A glutamate projecting from a helix, with isoleucine, alanine and leucine around it, is the most distinctive residue of this site on prefoldin from flowering plants (Mesangiospermae). The binder was a nanobody, numbered here sequentially rather than by an antibody scheme. All structures and binding changes below came from computation, and none was observed in an experiment.

Target sequence: MAFTATASSSSGPTNKASAAADPKVGLLRELKSHEIAVDELNHLPSSRAVYQRNGNLFFRMTIQKATAMEQRELDSAKAKLKVLDASS

Starting nanobody: QVQLVESGGGLVQAEGSLRLSCLVSGDTFIYASMGWYRQAPGKQREFVARIYSHNFIIYADSVRGRFTISKDNSKKTLYLQMGSLQPEDTAVYYCRLGYYGSYWGQGTQVTVSS

Predicted structure:
């Protein structure tokens, strides 16, 4: 992963923007996905059912629990990003 | 620019089934929040189903138990499996992606006849 990508990441838009090519790009996209999820969950009625899929089964949970799980993932992604920025 | 291509719509008899697909251009956009919306003639576009992160799902009350949303990350495709279809499900169905803004497909027509 080396620092060789410092200049070239700006020119190749979408077909090569996979996490395998640049882990920071994949992490930023993962971070944004959780950020959007937290924002949307915070704007739903507290009584709205949320379902978590496990194979063919769906498990009902509360908005509060789903939001907490997404917030935890968001915080983890942010911490990983800070480590990547500090080591560059 | 992100492009979403819906497919799988058509004419189906009441109590029938359809599976809609939404192919997303780009490698990592499949991780975004995604959903299905629909617009019946003369009505406002309404929420049908949304999937967050990888596993959390919300349905509109009118489709819960009949429709199933899912993602296939390897194919970069969002699905909507629609069962027990009724004439009131007739609408143009739109795929939405929430990533650096809101992106919409052009829609696919679903018509349910009695």

## Design 1: positions 28 and 57

With binder Thr28 to Ile in CDR1 and Ile57 to Thr in CDR2, expected binding was on par with the starting design's. Neither sequence could be placed reliably on the target, so there were no contacts to compare. The starting design was kept.

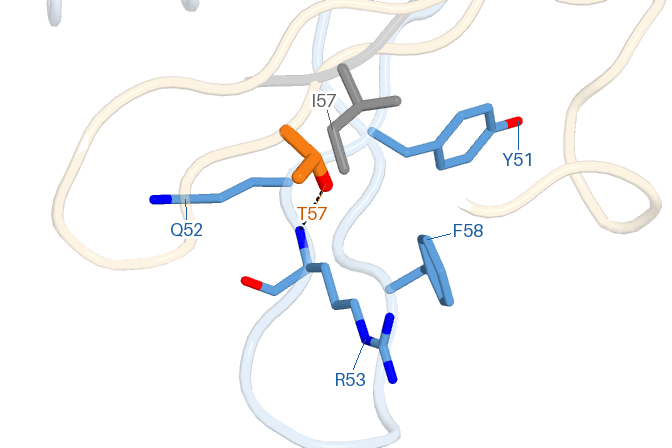
Ile57 to Thr near target Tyr51, Gln52, Arg53 and Phe58, with the old side chain gray, the new one orange and the target's residues blue. The close-ups each come from a single predicted structure, whose polar contacts are dashed; some don't hold up in repeat predictions, and the text doesn't count them.

## Design 2: positions 52 and 56

Tyr52 to Leu and Phe56 to Leu, both in CDR2, amounted to a large upgrade in predicted binding. The nanobody now had a credible position, with Leu52 against target Glu40 and Leu41, and Leu56 against target Val50, Gln52 and Glu70. Leucines probably fitted between helix and strand where aromatic rings were too bulky, though the two mutations shared the credit. This became the best design so far.

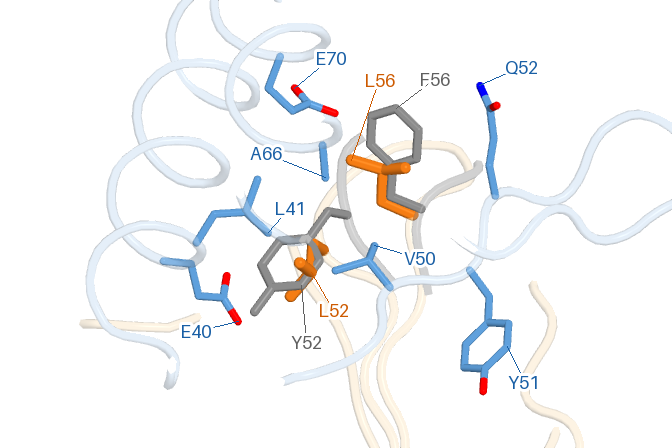
Tyr52 to Leu and Phe56 to Leu, with target Glu40, Leu41, Val50, Gln52 and Glu70.

## Design 3: positions 55 and 99

According to the prediction, Asn55 to Gly in CDR2 with Tyr99 to Phe in CDR3 made the binder far worse at holding the target. Asn55 had lain against target Arg53, their backbones hydrogen-bonded, while Tyr99 touched target Ile36 and Glu40. The variant had no dependable placement. Glycine may have loosened the backbone pairing, but its effect was not isolated.

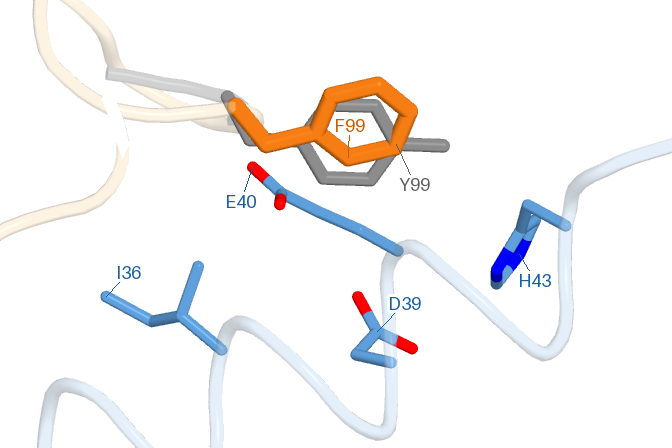
Tyr99 to Phe, with target Ile36, Asp39, Glu40 and His43.

## Design 4: positions 52 and 99

In the modelled complex, Leu52 to Val with Tyr99 to Leu reduced affinity. Val52 touched target Ala37 instead of Glu40 and Leu41, and Leu99 kept target Ile36 but no longer reached Glu40. Binder Ser33 also lost its hydrogen bond to that glutamate. The smaller side chains apparently left it poorly engaged.

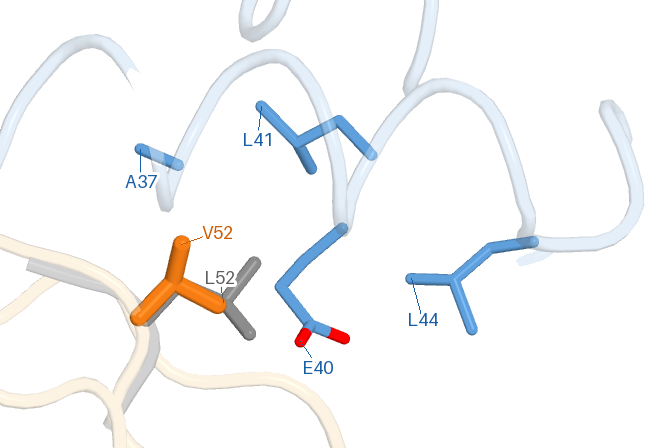
Leu52 to Val, with target Ala37, Glu40, Leu41 and Leu44.

## Design 5: positions 52 and 100

Against the best design so far, Leu52 to Val with Tyr100 to Asn in CDR3 was predicted to lose on binding. Val52 met target Ala37 and Leu41 but again missed Glu40. Tyr100 had touched and hydrogen-bonded to target Asp39, whereas Asn100 found no lasting partner. Binder Asn55 also stopped resting against target Arg53. Shorter reach at either position could explain the loss.

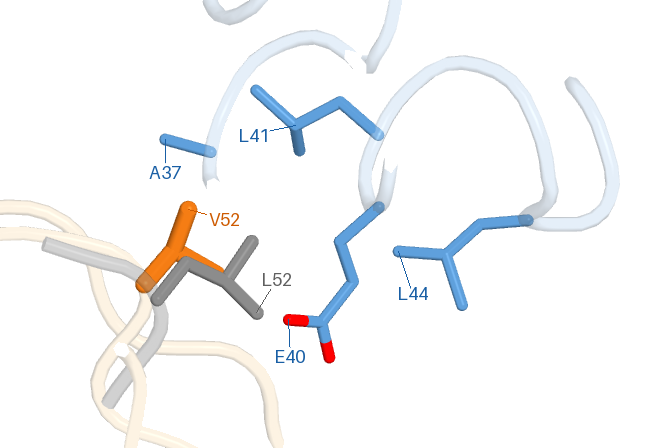
Leu52 to Val beside target Ala37, Glu40 and Leu41.

## Design 6: position 100

For Tyr100 to His, the forecast was that binding held. Histidine preserved the hydrogen bond to target Asp39, although the close packing there went, as did binder Tyr99's contact with target Ile36. A smaller polar ring seemed adequate, but with no gain, design 2 remained the best design so far.

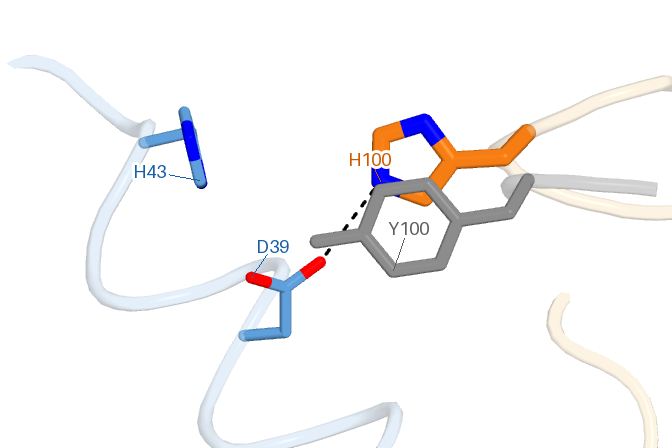
Tyr100 to His, with target Asp39 and His43.

## Design 7: positions 30 and 56

For the variant combining Ile30 to Asn in CDR1 with Leu56 to Phe, expected binding was weaker. Neither residue at position 30 engaged the target consistently. Phe56 kept leucine's partners and added target Met61, Ala66 and Met69, but the binder shifted, suggesting that the ring needed extra room.

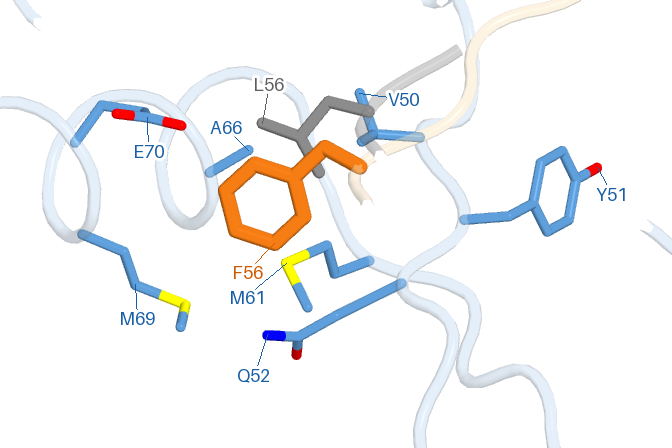
Leu56 to Phe among target Val50, Gln52, Met61, Ala66, Met69 and Glu70.

## Design 8: position 33

Binder Ser33 to Asn, in CDR1, was a downgrade in computed binding. Serine had hydrogen-bonded to target Glu40, while asparagine leaned against target Ile36 instead. The short hydroxyl presumably sat at the right distance from the carboxylate, and a polar amide against a hydrocarbon side chain was a poor exchange.

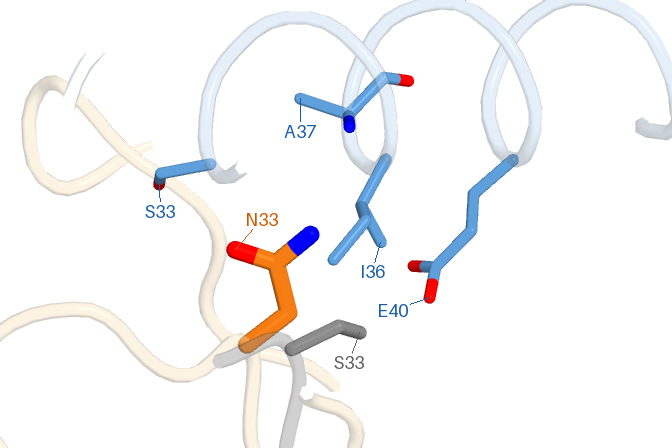
Binder Ser33 to Asn, with target Ser33, Ile36, Ala37 and Glu40.

## Design 9: position 56

According to the prediction, Leu56 to Phe alone made the binder worse at holding the target. The ring again added target Met61, Ala66 and Met69, while binder Ser53 gave up its hydrogen bond to target Glu70 and bonded to target Ser33 instead. The extra bulk appeared to displace the neighbouring part of CDR2.

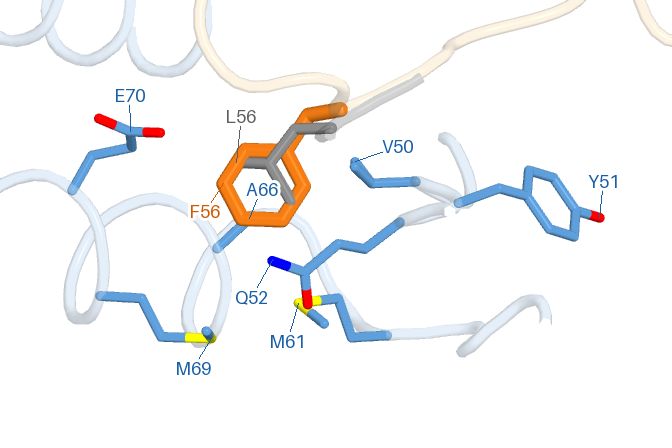
Leu56 to Phe, with target Val50, Gln52, Met61, Ala66, Met69 and Glu70.

## Design 10: position 56

Leu56 to Val lowered the modelled affinity of the complex. Where leucine had sat firmly against target Val50, Gln52 and Glu70, valine only grazed Tyr51, Ala66, Met69 and Glu70. This pocket seemed to select for size, with valine too short and phenylalanine too large.

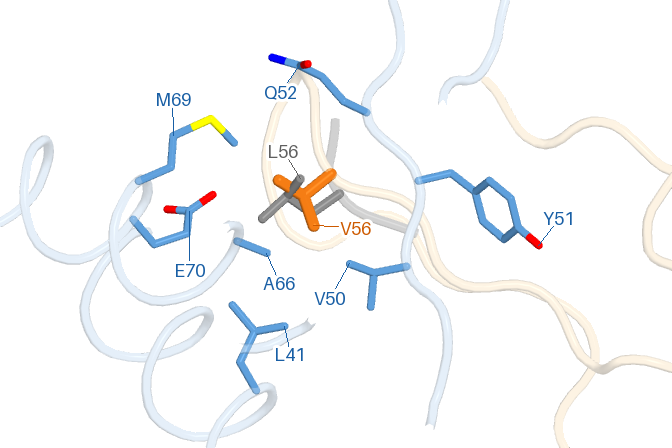
Leu56 to Val, with target Val50, Tyr51, Gln52, Ala66, Met69 and Glu70.

## Design 11: positions 31 and 33

Binder Tyr31 to Thr with Ser33 to Asn, both in CDR1, likely lost on predicted binding. Threonine did not maintain the tyrosine's contact with target Arg29, and Asn33 again traded target Glu40 for Ile36. Binder Leu52 gained target Ala37, and the backbone of binder His54 bonded to target Gln52, evidently without compensating. Since Asn33 was unfavourable alone, the cost of Thr31 remained unclear.

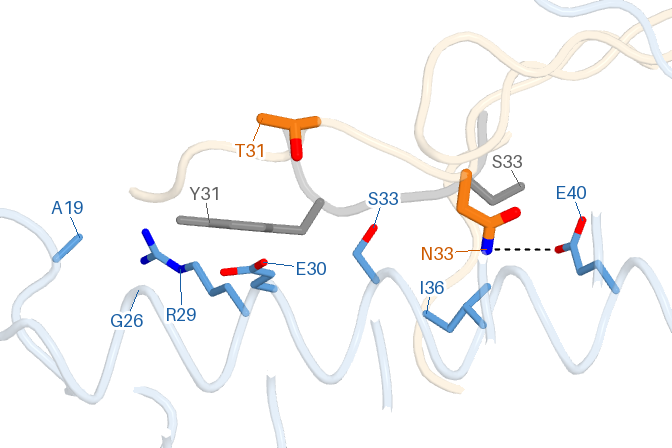
Binder Tyr31 to Thr and Ser33 to Asn, with target Arg29, Glu30, Ile36 and Glu40.

## Design 12: positions 53 and 55

With Ser53 to Thr and Asn55 to Asp in CDR2, computed binding worsened. Thr53 kept the hydrogen bond to target Glu70 and added contact with target His34, while Asp55 retained both the backbone pairing and the packing with target Arg53. These contacts did not explain the decline.

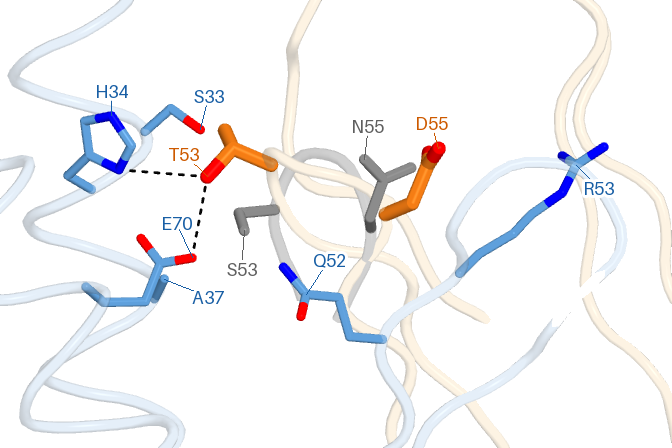
Ser53 to Thr and Asn55 to Asp, with target His34, Gln52, Arg53 and Glu70.

## Design 13: position 53

For the Ser53 to Gly variant, expected binding was stronger than that of the best design so far. The hydrogen bond to target Glu70 disappeared, and glycine merely brushed target Ser33 and Ala37. Removing the side chain may have let CDR2 settle closer to the helix, or relieved backbone strain. The mutation was carried forward.

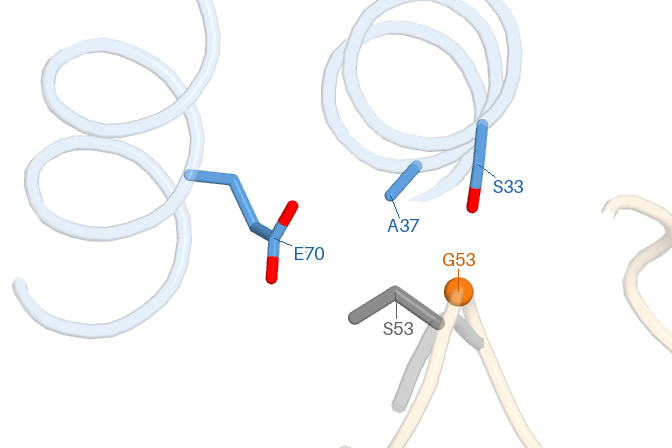
Ser53 to Gly, with target Ser33, Ala37 and Glu70.

## Design 14: positions 31 and 58

Tyr31 to Asp with Ile58 to Lys in CDR2 was a severe downgrade in predicted binding. Tyr31 had covered target Arg29 and Glu30, and Ile58 had nestled against target Leu44, Arg48 and Val50. The variant could not be positioned reliably. Either new charge could have been responsible, since lysine would face a largely hydrophobic patch beside an arginine, and aspartate would lie near a glutamate.

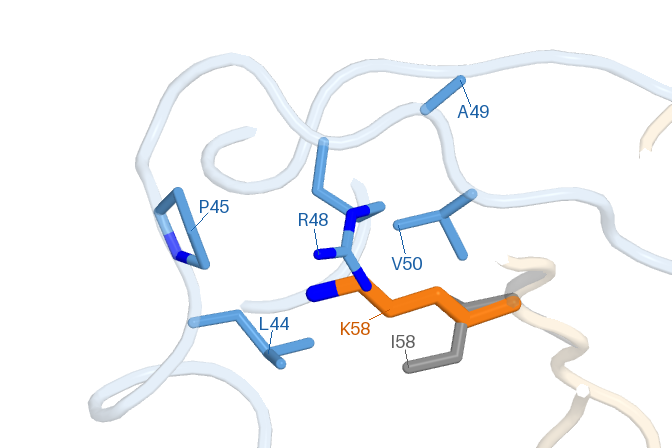
Ile58 to Lys laid onto the earlier design's pose, with target Leu44, Arg48 and Val50.

## Design 15: positions 34 and 99

According to the prediction, binder Met34 to Leu in CDR1 with Tyr99 to Phe made the nanobody better at holding the target. Position 34 had no persistent target contact either way. Tyr99 had touched target Glu40, whereas Phe99 lay against target Arg29 and Lys32, whose long aliphatic stems can support a ring.

Salt bridges appeared from binder Arg96 to target Glu40 and from binder Asp61 to target Arg48, and binder Leu52 reached target Ala37. The ring's move may have opened Glu40 to the arginine, though neither mutation was tested alone. Both were carried forward.

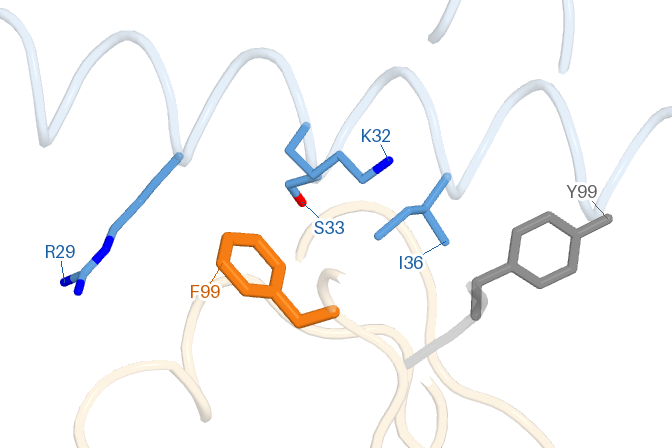
Tyr99 to Phe, with the old binder laid onto the new pose, beside target Arg29, Lys32, Ser33 and Ile36.

## Design 16: position 56

In this updated complex, Leu56 to Phe sharply reduced modelled affinity. The ring once more added target Met61, Ala66 and Met69, and binder Phe99 picked up target Ile36, but binder Asn55 lost a hydrogen bond to the backbone of target Arg53. As before, crowding seemed to outweigh the wider contact.

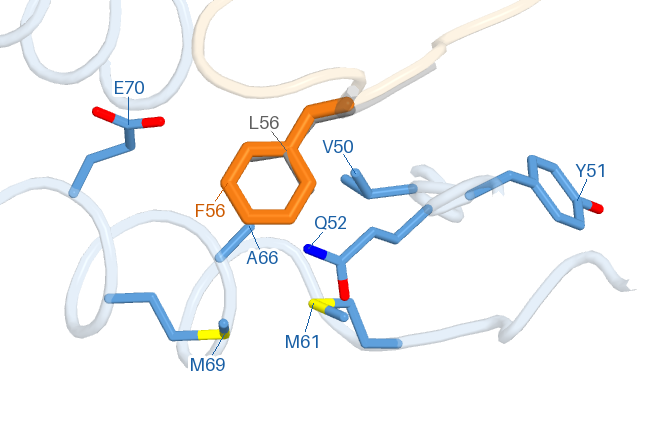
Leu56 to Phe beside target Val50, Gln52, Met61, Ala66, Met69 and Glu70.

## Design 17: positions 27 and 53

Against the best design so far, Asp27 to Phe in CDR1 with Gly53 to Asp was predicted to lose heavily. Phe27 forfeited a salt bridge to target Arg29 and gained nothing steady. Asp53 hydrogen-bonded to target His34 but put a negative charge close to target Glu70, which glycine had only skimmed. Despite some new packing elsewhere, binder Leu52, Asn55 and Asp61 each lost an interaction. Both mutations plausibly spoiled the match of charges.

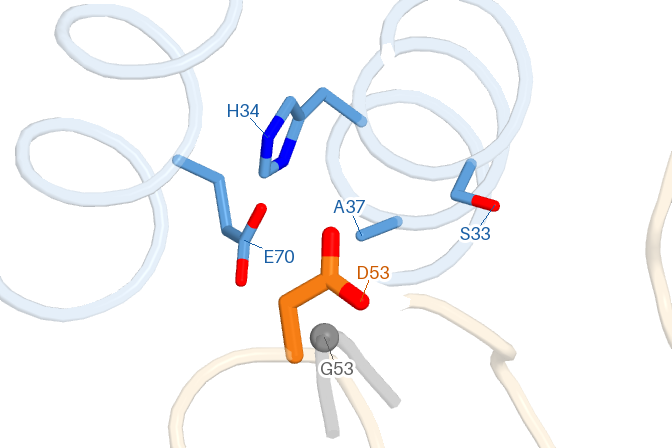
Gly53 to Asp, with target Ser33, His34, Ala37 and Glu70.

## Design 18: positions 55 and 100

With Asn55 to Asp and Tyr100 to Lys, predicted binding worsened greatly. Asp55 kept the backbone pairing with target Arg53 but lost the additional hydrogen bond to its backbone, probably because a carboxylate cannot donate one. Tyr100 had by now been resting against target Lys32, while Lys100, perhaps repelled, made no stable contact. Binder Tyr31 changed partners, and binder Asp61 lost its salt bridge to target Arg48.

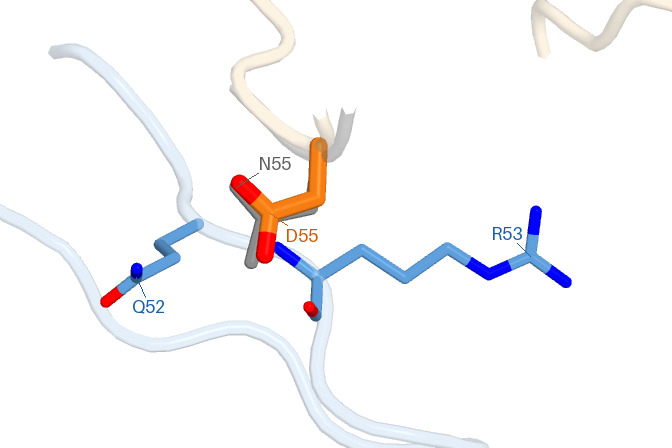
Asn55 to Asp, with target Gln52 and Arg53.

## Design 19: positions 98 and 99

For Gly98 to Trp with Phe99 to Ile in CDR3, expected binding was on par with the best design so far. Glycine had scarcely met target Ile36, whereas tryptophan covered it and both touched and hydrogen-bonded to target Glu40. Ile99 kept target Arg29 and Lys32. However, binder Ser33 and Arg96 lost their bonds to Glu40, so the gains and losses may have cancelled. The pair was not kept.

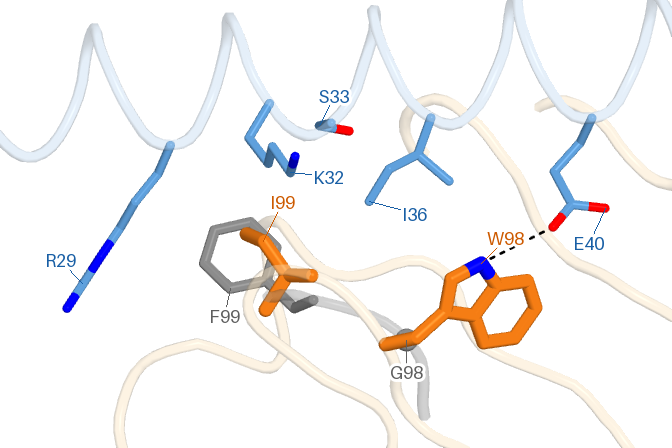
Gly98 to Trp and Phe99 to Ile, with target Arg29, Lys32, Ile36 and Glu40.

## What the predictions favor

The best overall was design 15, carrying Met34 to Leu, Tyr52 to Leu, Ser53 to Gly, Phe56 to Leu and Tyr99 to Phe. Its interface was modelled with confidence, and its predicted binding was far better than the start's.

Final nanobody: QVQLVESGGGLVQAEGSLRLSCLVSGDTFIYASLGWYRQAPGKQREFVARILGHNLIIYADSVRGRFTISKDNSKKTLYLQMGSLQPEDTAVYYCRLGFYGSYWGQGTQVTVSS

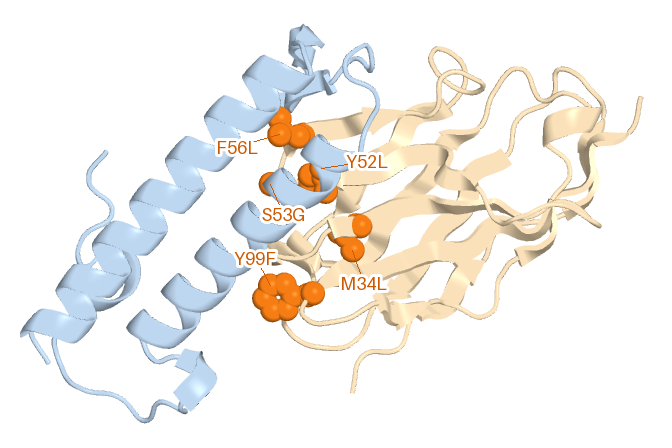
The final complex, with the target pale blue, the binder pale orange and side chains that differ from the start as orange spheres.

On the helix, the predictions favor meeting target Glu40 with a short hydroxyl and a positive charge, supplied by binder Ser33, Arg50 and Arg96, with Leu52 covering the neighbouring target Ala37 and Leu41. Target Arg29 and Lys32 suited the rings of binder Tyr31, Phe99 and Tyr100, although position 99 also accepted isoleucine alongside Trp98. Binder Asp27 and Asp61 balanced the charges of target Arg29 and Arg48.

Along the strand, they favor backbone pairing from binder Asn55 and Ile57 to target Arg53 and Tyr51, leucine at binder position 56, and a hydrophobic residue at 58 against target Leu44 and Val50. Glycine did best at binder position 53.

The clearest things to avoid are phenylalanine or valine at binder position 56 and asparagine at 33. Valine at 52, aspartate at 31, 53 or 55, and lysine at 58 or 100 are also suspect, though each was tried only in a pair. On this target, a close fit appeared to matter more than a longer reach across the surface.